Biochemist: The target is a bacterial cytoplasmic protein, or possibly one domain of it, with this sequence: MEALFDPRDLLELAAARMPFGKYRGWLLIDLPEPYVVWFARQGFPEGKLGRMLQALYEIKANGLEALFDPLREPFRPHEKRR

The starting binder is this antibody Fv: VH: EVQLVQSGAEVKKPGESLKISCQAFGYNFKRHDVEWIRQMPGQGLEWIGLIWTPRSLINYNENFKGQATLSADKSSSTAYLQWSSLKASDTAMYFCARGNLSGTRFGGFAYWGQGTMVTVSS VL: DVVMTQTPLSLPVTPGEPASISCTSGQSLVNFGGSTPLHWYLQKPGQSPKLLIYKNSNRASGVPDRFSGSGSGTDFTLKISRVEAEDVGVYFCSQNLQPNDTFGQGTKLEIK

In silico complex, binder last:
Amino acid sequence: MEALFDPRDLLELAAARMPFGKYRGWLLIDLPEPYVVWFARQGFPEGKLGRMLQALYEIKANGLEALFDPLREPFRPHEKRR
Amino acid sequence: EVQLVQSGAEVKKPGESLKISCQAFGYNFKRHDVEWIRQMPGQGLEWIGLIWTPRSLINYNENFKGQATLSADKSSSTAYLQWSSLKASDTAMYFCARGNLSGTRFGGFAYWGQGTMVTVSS
Amino acid sequence: DVVMTQTPLSLPVTPGEPASISCTSGQSLVNFGGSTPLHWYLQKPGQSPKLLIYKNSNRASGVPDRFSGSGSGTDFTLKISRVEAEDVGVYFCSQNLQPNDTFGQGTKLEIK
Repeated sequence: MEALFDPRDLLELAAARMPFGKYRGWLLIDLPEPYVVWFARQGFPEGKLGRMLQALYEIKANGLEALFDPLREPFRPHEKRR
Repeated sequence: EVQLVQSGAEVKKPGESLKISCQAFGYNFKRHDVEWIRQMPGQGLEWIGLIWTPRSLINYNENFKGQATLSADKSSSTAYLQWSSLKASDTAMYFCARGNLSGTRFGGFAYWGQGTMVTVSS
Repeated sequence: DVVMTQTPLSLPVTPGEPASISCTSGQSLVNFGGSTPLHWYLQKPGQSPKLLIYKNSNRASGVPDRFSGSGSGTDFTLKISRVEAEDVGVYFCSQNLQPNDTFGQGTKLEIK
């Protein structure tokens, strides 16, 4: 059975922000692909952030970024992280 | 069993080009990067670069840009290293290695090809 | 590039005795996620390098527990608690904190 993404998990991923590093404060879904690949190469952080970055890596590796398109619409809240 | 099988040894003259293959077995080639490392005779290891196979994203060691070219063929699970305008100083054992997929637990290069010896001499 | 310096470069050891190899990086190897991307390899003659220790202190699959890695920041150590004949070869440390990956110059372990 192939992995299926729960819409609630996608919503959470789409709202999460990078807490450190060169792209601190950027939405995770906006991180450059080379940076995400670099994390996969080194190993993702432990905990929730690491699991979200790993999910982002899998989405990018499978060419599924379009799953985020409806979550970027003008009425989708980003305000909890601003 | 994960295995990387490289093309055979080559003897080249200065100015010639090189193309080494690295065929992957026992894992999903499309989910991992392939990395290239060389070892000059009597010397240590030099990282050449990587190709992230899902979308052919390539990172080169800056020292080898313009000389090395990485590519991959997903249908044959094969990565390639090309080297233009070889010099005698490019004589080395060339290795491919599998990069980590997603690896909080498995850093480093756990899987290596057997190496391809390339000798560049007149 | 991050320079990786190994000492000693040659290490003759009596079988059954311990061995220690030092690796020093030109800058701290702690990434923002708290991991240490410092790895150790053994290369036997005519063979590809084989991963021994990854992320400073984790033994790779099939590596005996007489091998251990430790250290932090810029100073790292590979220890072999009891050297066996099969341990001979060249040991390399490496880092992949940032592109380009770099390797130490190697430590040749030999039996006296």

How does it sit?

Structural biologist: Every structure here, and every gain, loss or tie, is computed rather than measured. Numbering is sequential along each chain, without an antibody scheme. CDR-H2 lies against the target's helical residues Glu33, Pro34, Val37, Tyr57, Lys60 and Ala61. Heavy Arg31 and Arg55 form salt bridges with target Glu58 and Glu33, respectively, while heavy Glu35 and light Asp101 pair with target Arg41. The light chain also meets target Phe20, Gly21, Trp38 and Gln42.

Biochemist: Could heavy p.Asp33Ile give the binder a tighter hold?

Structural biologist: Yes, a tighter hold is predicted, and this becomes the incumbent. In CDR-H1, aspartate only grazes target Arg41, whereas isoleucine rests against both Arg41 and Val37. Heavy Glu35 loses its packing with Arg41, but nonpolar contact with the valine and the arginine's stalk probably outweighs that.

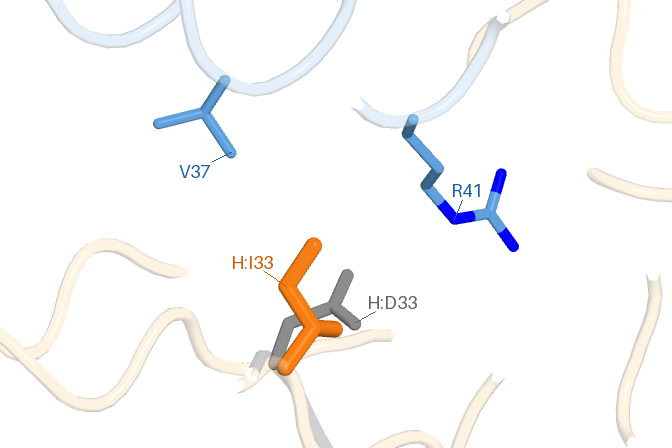
Heavy p.Asp33Ile beside target Val37 and Arg41, with the old side chain gray, the new one orange and target residues blue. In every panel, a dashed line is a polar contact in that particular model; a bond that most other predictions lack is treated as absent in the text.

Biochemist: Would you expect light p.Asn96Thr to destabilise the complex?

Structural biologist: Yes, it is likely destabilised, so asparagine stays. This CDR-L3 residue makes a backbone hydrogen bond to target Gln42. Branched threonine may disturb the loop's shape, but the variant's placement is too uncertain to tell.

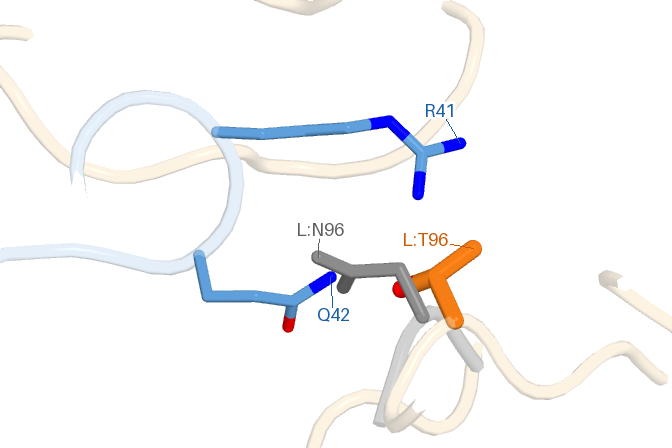
Light p.Asn96Thr with target Arg41 and Gln42.

Biochemist: Does heavy p.Leu57Tyr/light p.Pro37Gln help or hurt?

Structural biologist: It is predicted to help, and both mutations are kept. In CDR-H2, leucine touches target Glu33 and Pro34, while tyrosine covers the more nonpolar pair Pro34 and Val37. In CDR-L1, glutamine lies against target Gln42, which proline hardly reaches, and light Lys55 gains a hydrogen bond to that residue's backbone. Either mutation could be responsible.

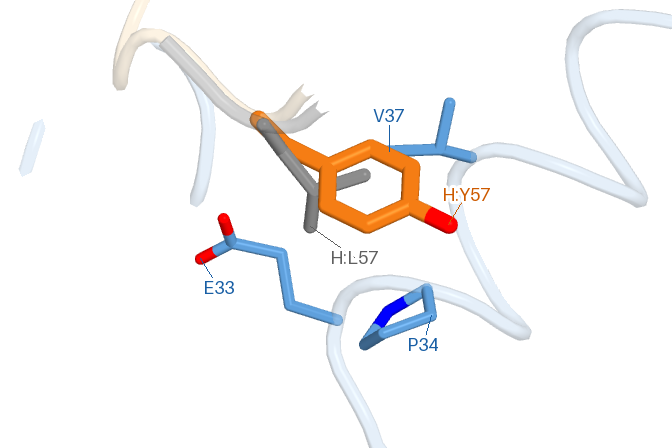
Heavy p.Leu57Tyr with target Glu33, Pro34 and Val37.

Biochemist: Does heavy p.Arg55Leu bind more tightly than the incumbent?

Structural biologist: No, predicted binding is far weaker, and arginine stays. It lies against target Glu33 and forms a salt bridge that leucine cannot make. Losing that pairing is a plausible cause, though the variant cannot be placed reliably.

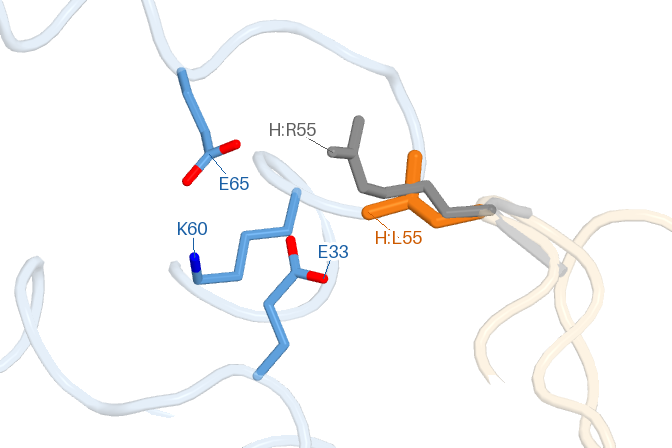
Heavy p.Arg55Leu with target Glu33, Lys60 and Glu65.

Biochemist: How does heavy p.Ser102Pro alter the interaction?

Structural biologist: The predicted interaction is enhanced, giving a new incumbent. Serine in CDR-H3 has no consistent partner, but proline nestles against target Ala40 and Tyr57. Framework heavy Trp47 also gains contact with target Trp38, while heavy Arg31 loses a hydrogen bond to target Asn62. Proline probably adds nonpolar surface and may stiffen the loop.

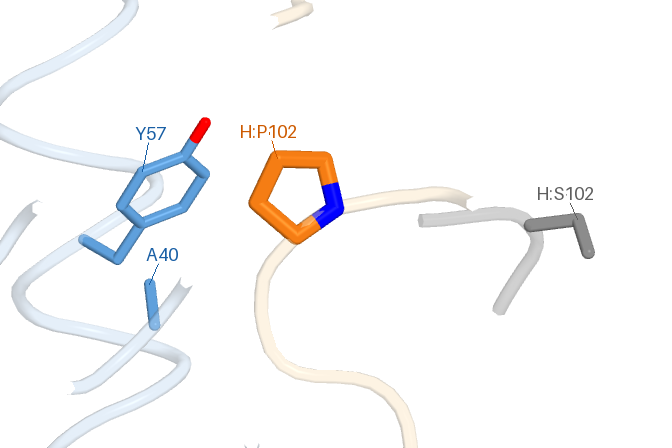
Heavy p.Ser102Pro with target Ala40 and Tyr57, the old binder laid onto the new pose.

Biochemist: Could heavy p.Tyr57Trp/light p.Pro99Ile tighten the hold?

Structural biologist: No, the modelled hold is looser, and neither is kept. Tryptophan still meets target Pro34 and Val37, and isoleucine in CDR-L3 still meets target Trp38, but heavy Trp47 loses its contact with Trp38. Extra bulk may shift the fit, though I cannot single out either mutation.

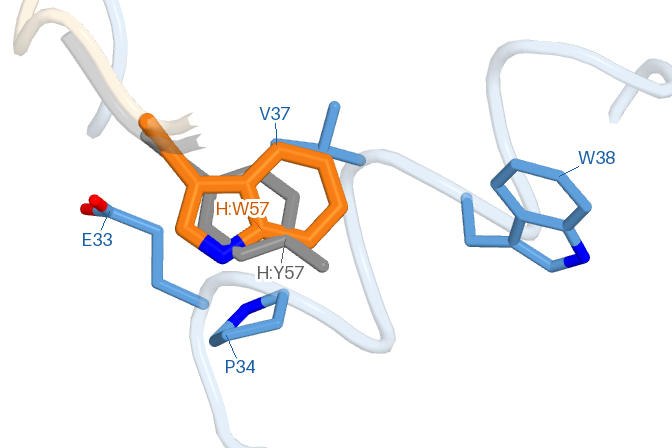
Heavy p.Tyr57Trp with target Glu33, Pro34, Val37 and Trp38.

Biochemist: Would you expect heavy p.Pro54Trp to destabilise the complex?

Structural biologist: Yes, the predicted destabilisation is large, so proline remains. It sits against target Ala61. Tryptophan may be too big there, or CDR-H2 may need proline's constraint; without a trustworthy pose, both are guesses.

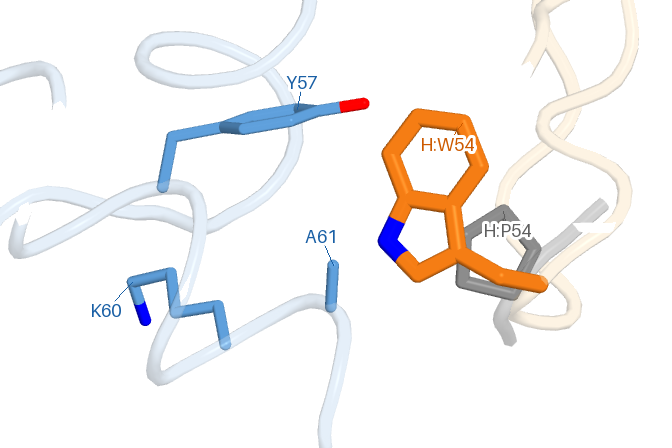
Heavy p.Pro54Trp with target Tyr57, Lys60 and Ala61, the variant laid onto the earlier design's pose.

Biochemist: Does heavy p.Tyr57Phe help or hurt?

Structural biologist: Neither, by prediction, so tyrosine stays. Both rings cover target Pro34 and Val37, suggesting that the hydroxyl contributes little.

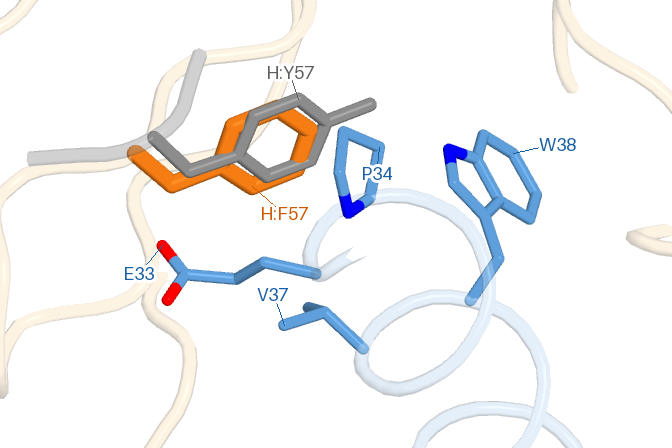
Heavy p.Tyr57Phe with target Glu33, Pro34, Val37 and Trp38.

Biochemist: Does heavy p.Asn59Lys bind more tightly than the incumbent?

Structural biologist: Yes, it is predicted to, and it is carried forward. Asparagine in CDR-H2 rests against target Trp38, while lysine merely brushes it. The contacts do not explain the gain.

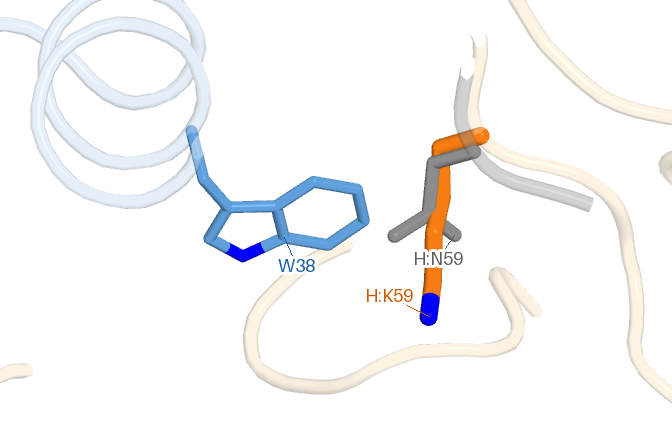
Heavy p.Asn59Lys with target Trp38.

Biochemist: How does light p.Gly33Ser/p.Leu97Ala alter the interaction?

Structural biologist: The computed interaction is about the same, and the incumbent stands. In CDR-L1, glycine skims target Phe20 and Pro45, whereas serine sits against both and Phe39. In CDR-L3, alanine loses leucine's backbone hydrogen bonds to target Trp38 and Gln42, and heavy Trp47 also loses contact with Trp38. Gains and losses may cancel.

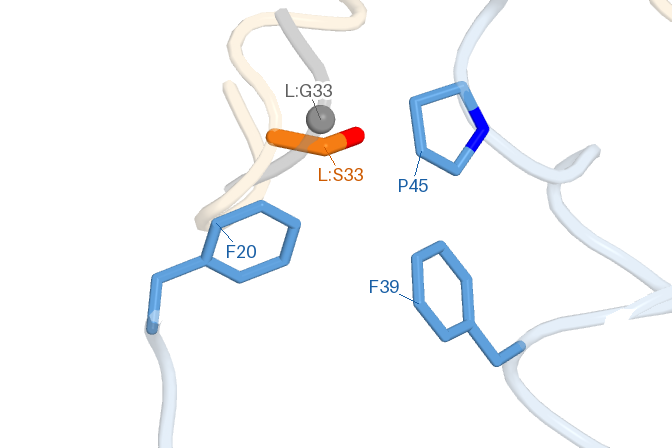
Light p.Gly33Ser with target Phe20, Phe39 and Pro45.

Biochemist: Could heavy p.Gly99Arg/p.Arg105Lys give a tighter hold?

Structural biologist: No, a looser hold is predicted, and both are dropped. Neither original CDR-H3 residue engages the target consistently, nor does the new lysine. The new arginine presses against target Arg41, bringing positive charges together. Heavy Ile33 gains contact with target Val37, and light Asn96 bonds to Arg41's backbone. However, heavy Trp47 and Leu50 lose target Trp38, and heavy Gly103 loses its backbone bond with target Ala40. Repulsion is a suspect, but this step cannot separate the mutations.

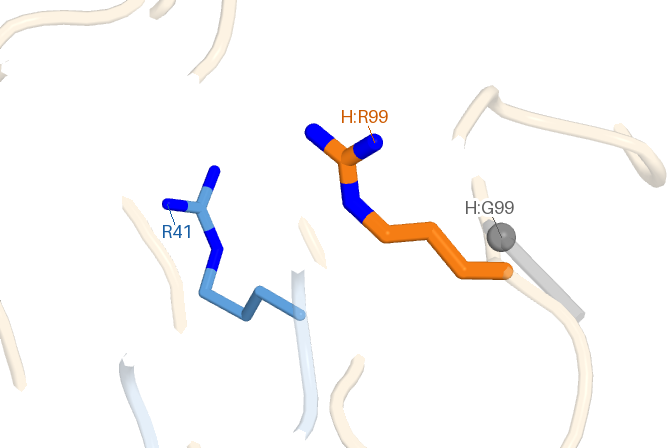
Heavy p.Gly99Arg with target Arg41.

Biochemist: Would you expect heavy p.Arg55Lys/p.Arg105Lys to destabilise the complex?

Structural biologist: No, stability likely stays about the same, so the incumbent remains. Heavy Lys55 preserves the salt bridge to target Glu33, adds one to Glu65 and hydrogen-bonds to Lys60's backbone. Heavy Lys105 now touches target Glu46. The extra contacts bring no evident benefit, but the result fits a need for positive charge at heavy 55.

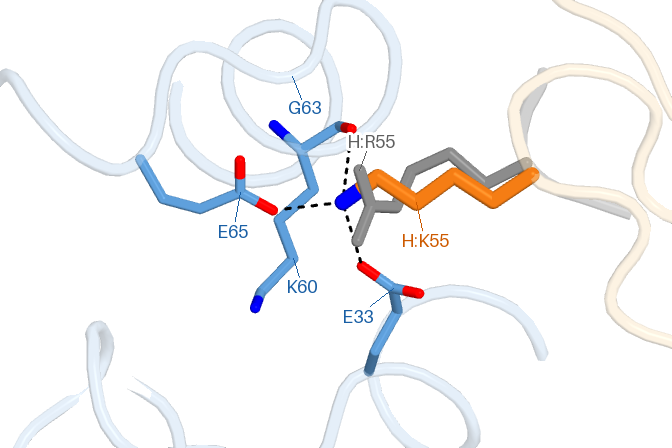
Heavy p.Arg55Lys with target Glu33, Lys60, Gly63 and Glu65.

Biochemist: Does light p.Phe32Glu help or hurt?

Structural biologist: Neither, in the prediction, and phenylalanine stays. Glutamate keeps this CDR-L1 position against target Phe20 and Gly21, adding hydrogen bonds to target Tyr35 and the backbone of Lys22. These may offset the lost aromatic surface.

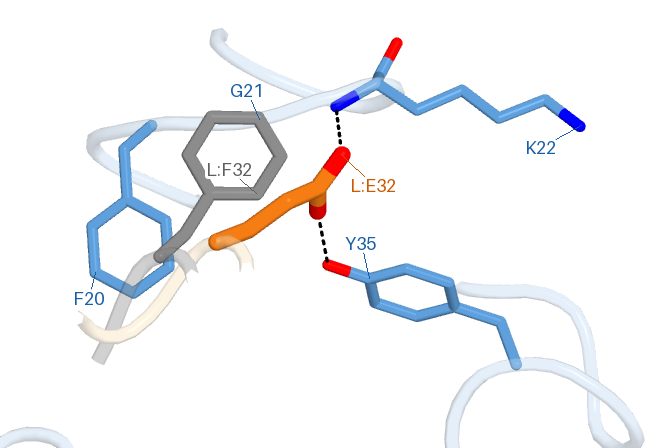
Light p.Phe32Glu with target Phe20, Gly21, Lys22 and Tyr35.

Biochemist: Does heavy p.Gly99Arg alone bind more tightly than the incumbent?

Structural biologist: No, predicted binding is weaker, so glycine stays. Arginine again crowds target Arg41, where glycine has no lasting contact. Heavy Ile33 trades Arg41 for Val37, light Asn96 bonds to Arg41's backbone, and heavy Trp47 and Leu50 again lose target Trp38. This mutation is therefore enough to hurt, probably through charge and bulk.

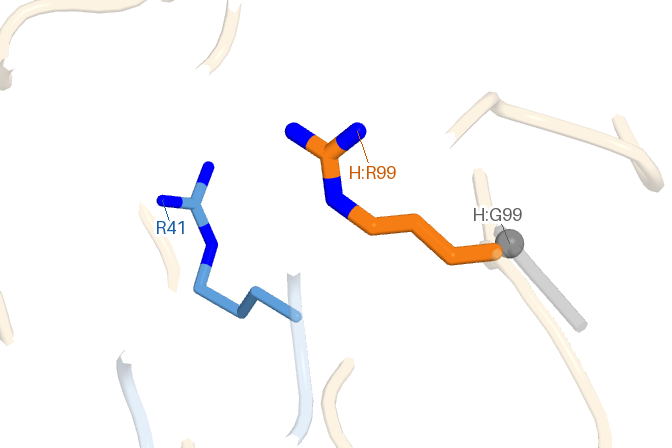
Heavy p.Gly99Arg alone, with target Arg41.

Biochemist: How does heavy p.Trp52Tyr/p.Arg55Tyr alter the interaction?

Structural biologist: The predicted interaction is greatly diminished, and neither is kept. Heavy Trp52 spans target Glu33, Val37, Tyr57, Lys60 and Ala61. Its replacement keeps only Val37 and Tyr57, including the hydrogen bond to Tyr57. Heavy Tyr55 spreads over tryptophan's former patch and bonds to target Tyr57's backbone, but the Glu33 salt bridge is gone. That echoes p.Arg55Leu, though the smaller ring at heavy 52 may share the blame.

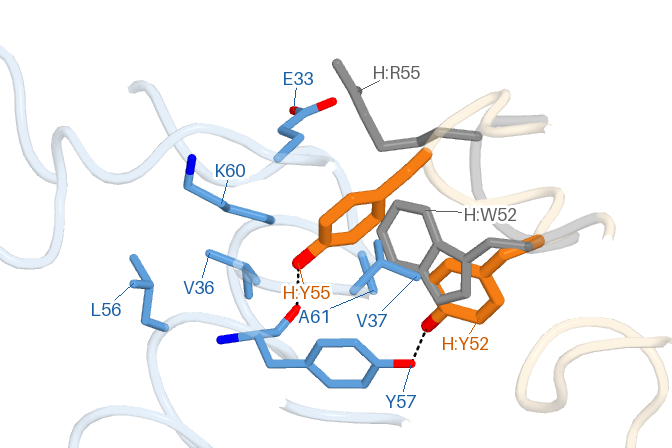
Heavy p.Trp52Tyr/p.Arg55Tyr with target residues including Glu33, Val37, Tyr57, Lys60 and Ala61.

Biochemist: Which design comes out best overall?

Structural biologist: The one carrying heavy p.Asp33Ile/p.Leu57Tyr/p.Asn59Lys/p.Ser102Pro and light p.Pro37Gln. It is predicted to bind far better than the start, with a confidently modelled interface. Its sequence is: VH: EVQLVQSGAEVKKPGESLKISCQAFGYNFKRHIVEWIRQMPGQGLEWIGLIWTPRSYIKYNENFKGQATLSADKSSSTAYLQWSSLKASDTAMYFCARGNLPGTRFGGFAYWGQGTMVTVSS VL: DVVMTQTPLSLPVTPGEPASISCTSGQSLVNFGGSTQLHWYLQKPGQSPKLLIYKNSNRASGVPDRFSGSGSGTDFTLKISRVEAEDVGVYFCSQNLQPNDTFGQGTKLEIK

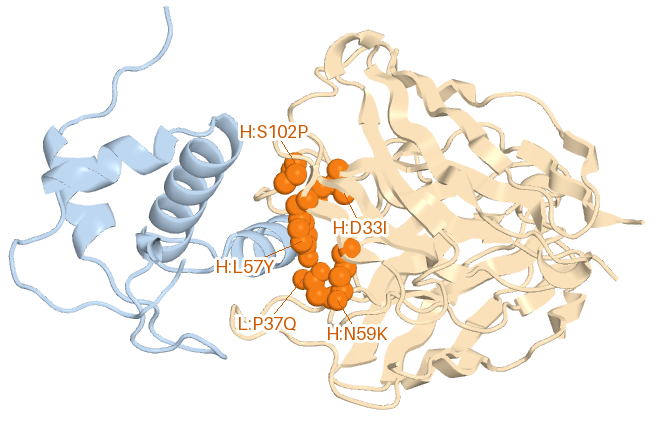
The final complex, with the target pale blue, the binder pale orange and side chains that differ from the start as orange spheres.

Biochemist: What does this target want from a binder?

Structural biologist: The predictions favor nonpolar cover for its helical face: isoleucine at heavy 33, tryptophan at heavy 52, prolines at heavy 54 and 102, and tyrosine or phenylalanine at heavy 57. They favor a positive charge at heavy 55, facing target Glu33, and lysine at heavy 59 for unclear reasons. The best design also pairs heavy Arg31 with target Glu58, and heavy Glu35 and light Asp101 with target Arg41. It surrounds target Trp38 with heavy Trp47, heavy Leu50 and light Pro99, and hydrogen-bonds to target Gln42 through light Asn31, Gln37, Lys55, Asn96 and Leu97. Light 32 tolerates either phenylalanine or glutamate.

The predictions argue against an uncharged residue at heavy 55, tryptophan at heavy 54, threonine at light 96, the combination of heavy Trp57 and light Ile99, and arginine at heavy 99 beside target Arg41.